# Side-chain preferences of a minibinder against an Immunity protein 30 domain

## The starting interface

The starting design is a 94-residue helical minibinder that lays two helices across its target, an Immunity protein 30 domain-containing protein from Bacillaceae. All structures and effects on binding are computed, and none has been tested experimentally.

Target sequence: MIDNFRDFILEGKYYEAKQYAKNLSIDELDGELTEIAFNQPSISIYTFVISLIVEEEKIELHEIAFDMLVNPLCHIEGAYHSSLYHARRCIDLADQSMIAEYLSHLLFLHDVPDKVVSKTEAIATANKILEMDPNSEIAKEFIERH

Starting binder: SKRFNEENLTPEELAEEEEERARRAKKHAFKLVWVVGYGKKLIRQYAKNPAKQKLLDEFLKSIKAYMALLNVKAKDYDEIMDSFERLVERVRKQ

On binder helix 1, R23, R24, K27 and K31 form salt bridges with an acidic surface made of target D27, D30, E63, D67 and E101. Further along, binder F30, W34 and Y38 cover a patch around target T34, F38 and P72. On helix 2, binder Y66 and L69 meet target F108 and its neighbors, while the N-terminal loop rests near target S97 and D133.

Each mutant is compared with the incumbent, the best design up to that point. Target residues are always identified as such, and all others belong to the binder.

## The N-terminal loop and helix 1

The binder is first changed by R3N, at a loop arginine with no lasting target contact. No net effect on binding is predicted. N3 only grazes target Q96, so probably little is gained or lost, and the starting design remains the incumbent.

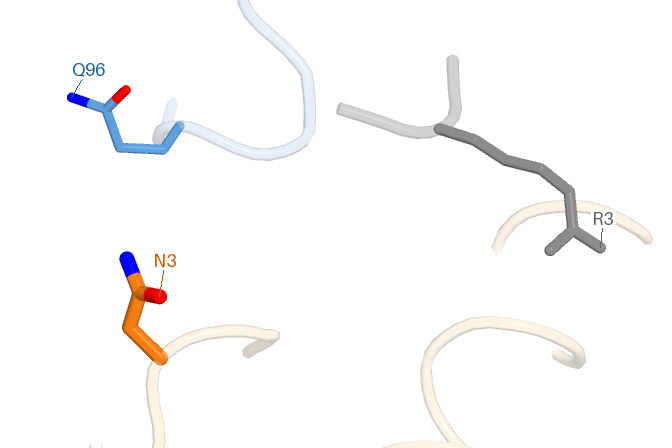
R3N near target Q96, with the earlier binder laid onto the new pose, the old side chain gray, the new one orange and the target's residues blue. Throughout, dashed lines are the polar contacts of just the one model drawn; the discussion ignores those that don't recur across predictions.

Y38F removes the hydroxyl from a helix 1 tyrosine that lies against target F38, N71 and P72 and hydrogen-bonds to the backbone of target N71. The modeled interaction gains greatly in strength, and this mutant becomes the incumbent. The ring keeps its neighbors and adds target C74, while binder Y66 settles against target D67. The site plausibly prefers a nonpolar ring, since a hydrogen bond does not always repay the cost of taking a hydroxyl out of water.

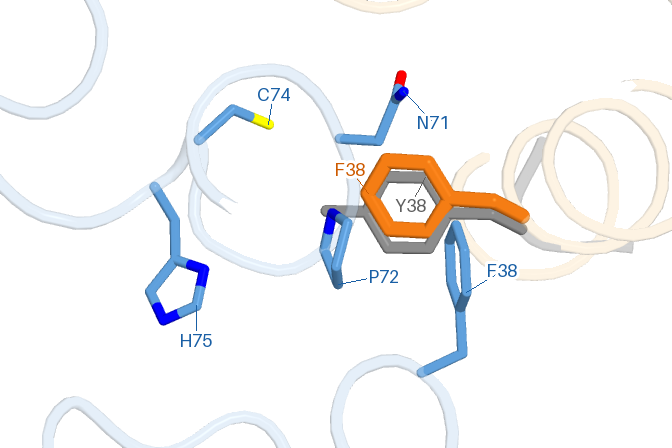
Y38F among target F38, N71, P72, C74 and H75.

R3N is next placed in the Y38F background, where R3 still lacks a regular partner. It seems inconsequential for predicted binding and is not kept. N3 finds no partner either, which suggests that the position contributes little.

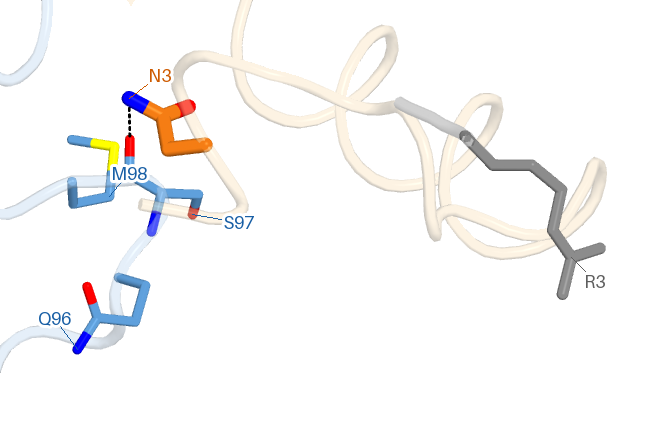
R3N beside target Q96, S97 and M98, with the earlier binder superposed on the new pose.

W34L replaces the helix 1 tryptophan that covers target T34, E35 and F38. The model indicates a much weaker interface, so W34 stays. Leucine still reaches target T34 and F38 but misses target E35, and binder F38 parts from target C74. The broad indole probably supplies a surface that leucine cannot match.

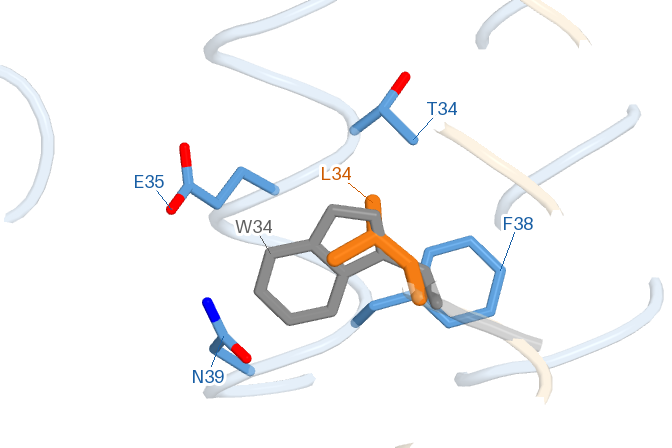
W34L against target T34, E35, F38 and N39.

V35R alters a helix 1 valine that lightly brushes target F38 and N71. The prediction is a far worse binder, and the mutation is dropped. R35 forms a salt bridge with target D67 and leans on target N71, but the pose shifts: binder F30 leaves target G31, and binder K31 loses its hydrogen bond to target T34. Making room for arginine apparently costs more than the ion pair returns.

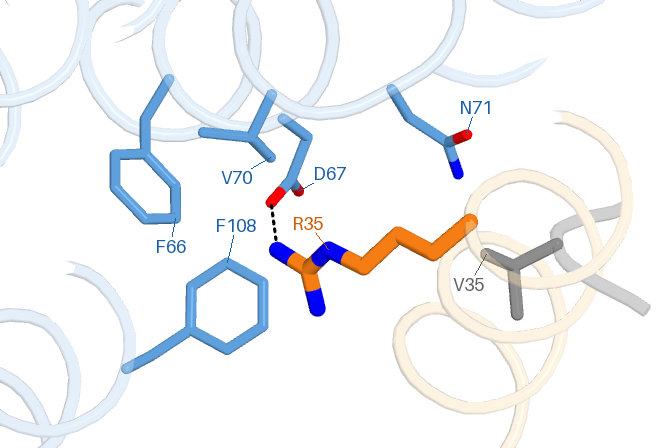
V35R with target F66, D67, V70, N71 and F108.

V35M puts a flexible, uncharged side chain in place of the same valine, beside target F38 and N71. Affinity is estimated to be far lower than the incumbent's, and valine is retained. Methionine only skims those same residues, while binder F38 and Y66 lose their packing with target C74 and D67, respectively. Together, the two mutants suggest that a long side chain here disturbs the surrounding fit, whatever its charge.

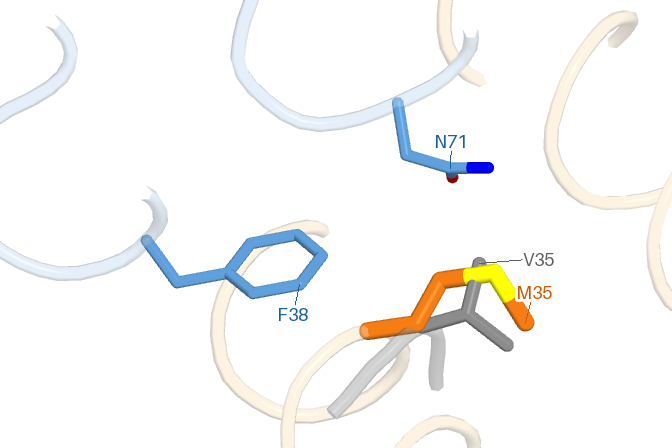
V35M beside target F38 and N71.

The binder is then changed by R24I, at a helix 1 arginine that rests on target M98 and pairs with target E101. A large impairment of binding is predicted, and R24 stays. Isoleucine preserves the contact with target M98 but cannot form the salt bridge, and binder K31 loses its hydrogen bond to target T34. Positive charge likely matters on this acidic surface.

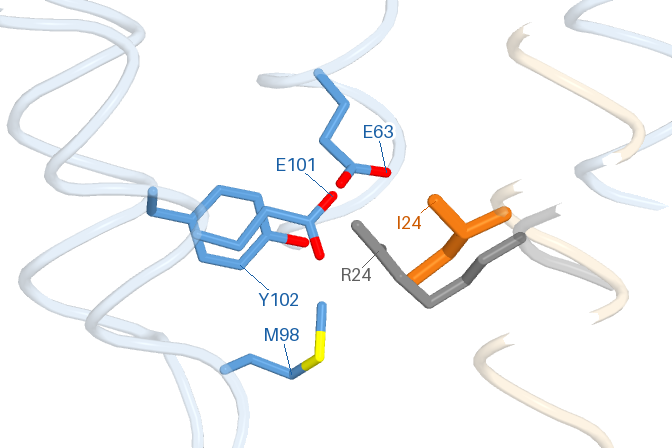
R24I with target E63, M98, E101 and Y102.

## Helices 2 and 3

F59R replaces a helix 2 phenylalanine lying against target C74 and H75. The computed interaction gains strength over the incumbent, and the mutation is carried forward with Y38F. R59 stays against target C74 and hydrogen-bonds to its backbone, suggesting that this site suits a long side chain with a polar tip. A hydrogen bond from binder S62 to target Y80 also appears, but it accompanies V35M and R24I too and is unlikely to explain the gain alone.

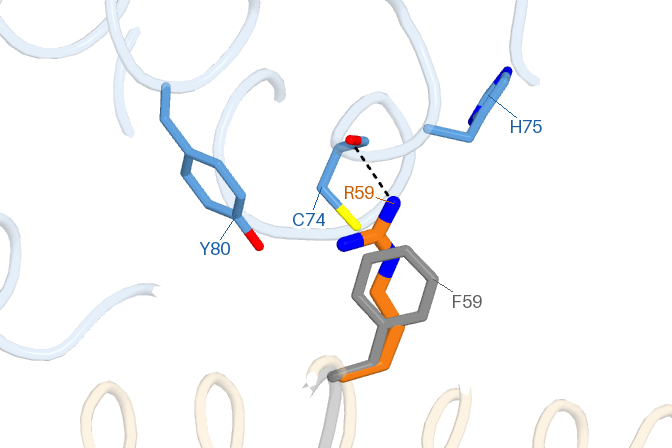
F59R near target C74, H75 and Y80.

A68L enlarges a helix 2 alanine that touches target I138. In the Y38F/F59R incumbent, it appears strongly unfavorable to predicted binding and is set aside. The mutant cannot be placed reliably on the target, so there are no contacts from which to explain the result.

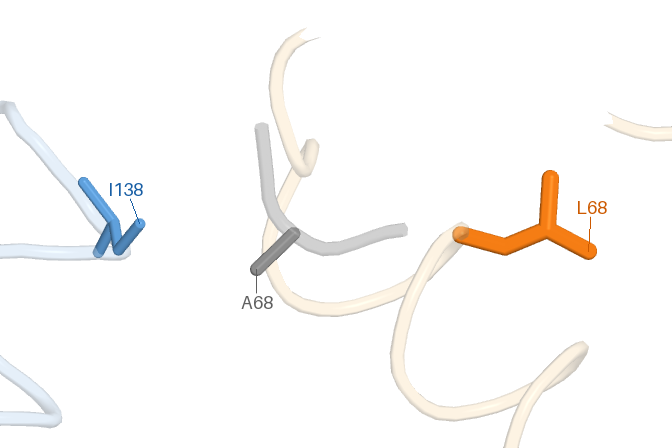
A68L near target I138, with the mutant laid onto the earlier design's pose.

E58V removes the charge from a helix 2 residue resting on target P113. The modeled interface is left about as strong as before, and the incumbent stands. Valine meets the same proline, so this contact probably has no need of a carboxylate.

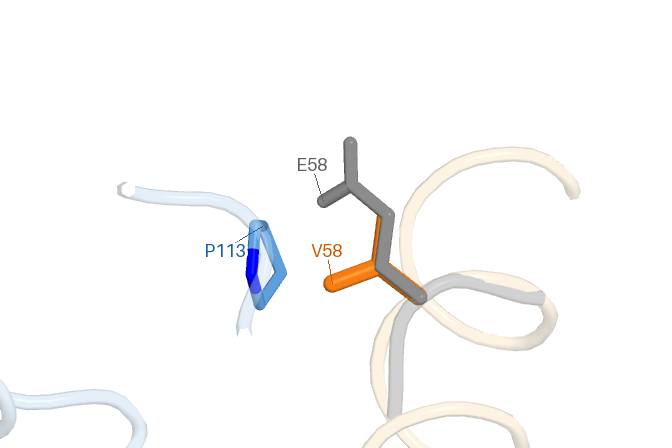
E58V beside target P113.

Y77R changes a helix 3 tyrosine that has no persistent contact with the target. The result is expected to be a better binder, and Y38F/F59R/Y77R becomes the incumbent. R77 forms a salt bridge with target E141, and binder K73 in the preceding loop pairs with target E137, although binder S62 releases target Y80. The gain plausibly comes from extending the interface onto these acidic residues.

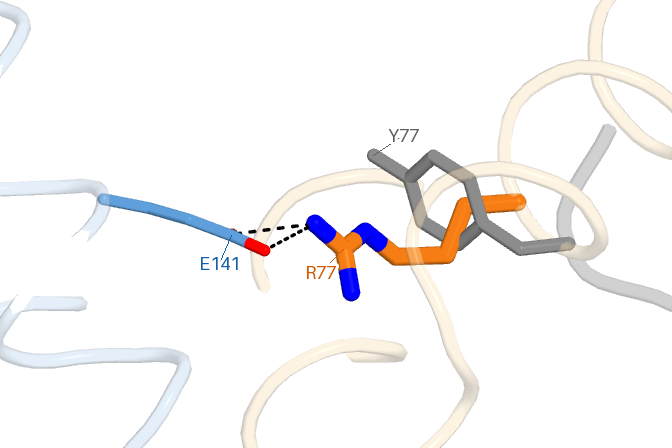
Y77R with target E141.

## The N-terminal loop and helix 2

F4A trims a loop phenylalanine that, in the incumbent, only grazes target M132. Estimated affinity is close to the incumbent's, and the mutation is not adopted. A4 has no regular target contact, implying that the ring adds little in this pose.

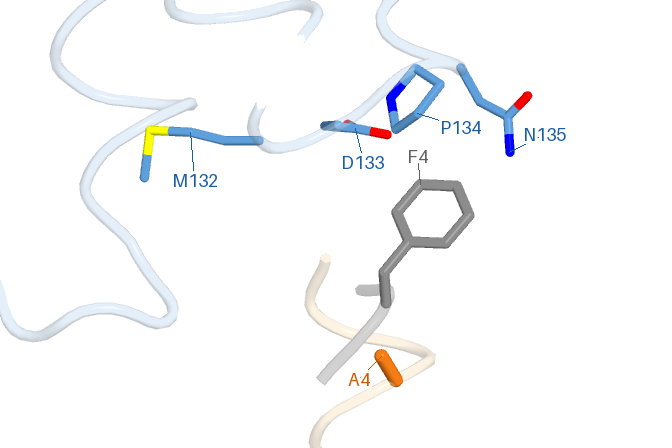
F4A near target M132, D133, P134 and N135.

K2S changes the binder at a loop lysine in marginal contact with target D133. No net effect on binding follows in the model, and K2 stays. Serine brushes target S97, A100, E101 and D133, contacts that are probably too light to matter.

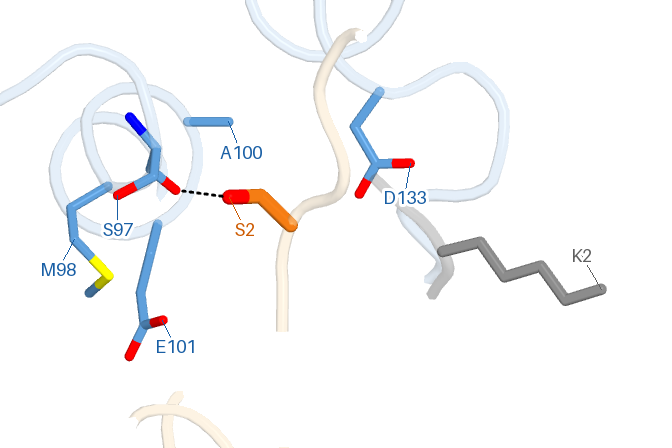
K2S near target S97, M98, A100, E101 and D133, with the earlier binder superposed on the new pose.

Y66V shortens the helix 2 tyrosine that hydrogen-bonds to target D67 and nestles among target D67, V70, N71 and F108. The predicted interaction is far weaker than the incumbent's, and Y66 is retained. Valine reaches only target N71 and F108, and binder K31, F38 and K41 on helix 1 also lose contacts. The tyrosine may help seat both helices, though this mutant does not separate the role of the ring from that of the hydroxyl.

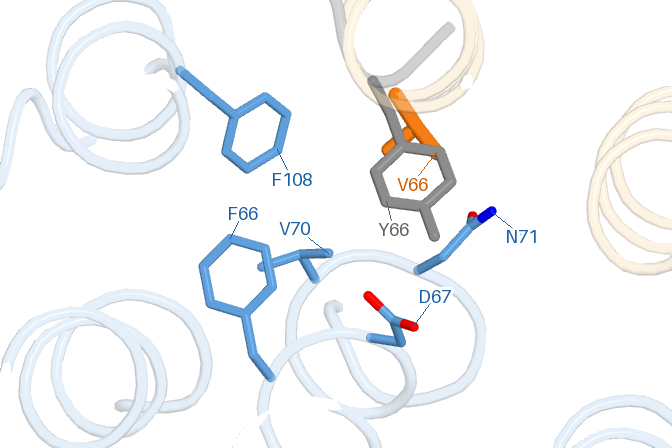
Y66V among target F66, D67, V70, N71 and F108.

A68L is now placed in Y38F/F59R/Y77R, where the alanine still touches target I138. Here it seems inconsequential for computed binding, and it is not kept. Leucine lies against target I138, while binder K73 loses its salt bridge with target E137. The position can evidently hold leucine in this background. R77 may steady a pose that was uncertain without it, but the contacts do not establish why the two A68L outcomes differ.

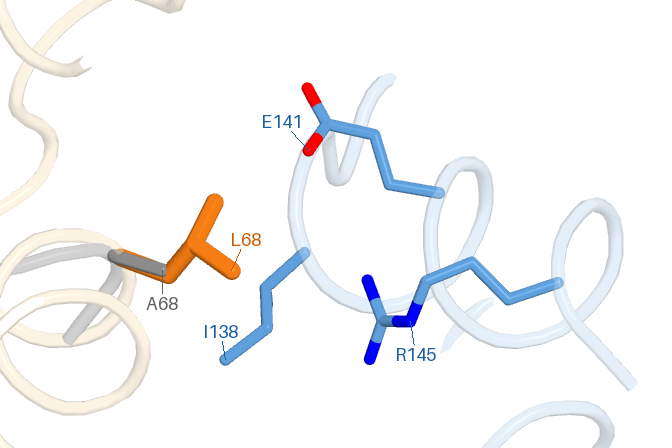
A68L with target I138, E141 and R145.

S1H replaces the N-terminal serine, which hydrogen-bonds to target D133. The model leaves the strength of the interface essentially intact, and the incumbent stands. Histidine gives up that bond and only skims target S97 and M98, suggesting that a hydrogen bond at the end of this loop is worth little.

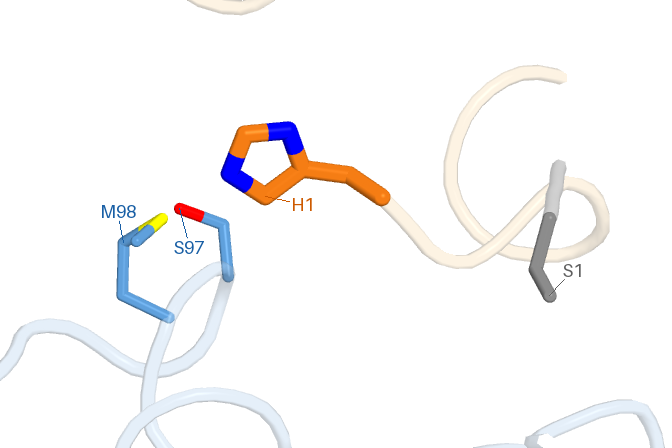
S1H near target S97 and M98, with the earlier binder superposed on the new pose.

## The interface as a whole

The best design overall is Y38F/F59R/Y77R. It is predicted to bind far better than the starting design, and its interface is modeled with confidence.

Final binder: SKRFNEENLTPEELAEEEEERARRAKKHAFKLVWVVGFGKKLIRQYAKNPAKQKLLDERLKSIKAYMALLNVKAKDRDEIMDSFERLVERVRKQ

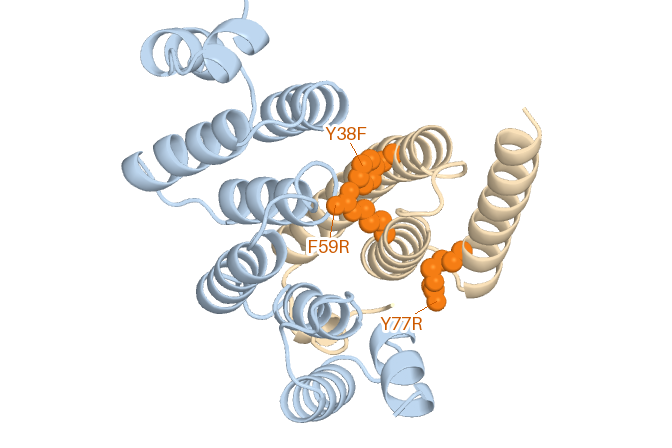
The final complex, with the target pale blue, the binder pale orange and the side chains of Y38F/F59R/Y77R as orange spheres.

The predictions favor an aromatic center: tryptophan at binder position 34 over target T34, E35 and F38, phenylalanine at binder position 38 beside target P72 and C74, and tyrosine at binder position 66 reaching target D67 and F108. Binder F30, K31 and L69 also sit in the interface, but their preferences are untested.

Around this center, the predictions favor arginine at binder positions 24 and 77, opposite target E101 and E141, and at binder position 59 beside target C74. The mutations tried at binder positions 1 to 4 and 58 make little difference.

They argue against smaller aliphatic residues at binder positions 34 and 66, a hydroxyl on the ring at 38, loss of the positive charge at 24, and long side chains in place of valine at 35, even one that adds a salt bridge. Alanine is the safer choice at binder position 68, where leucine is predicted to be neutral at best.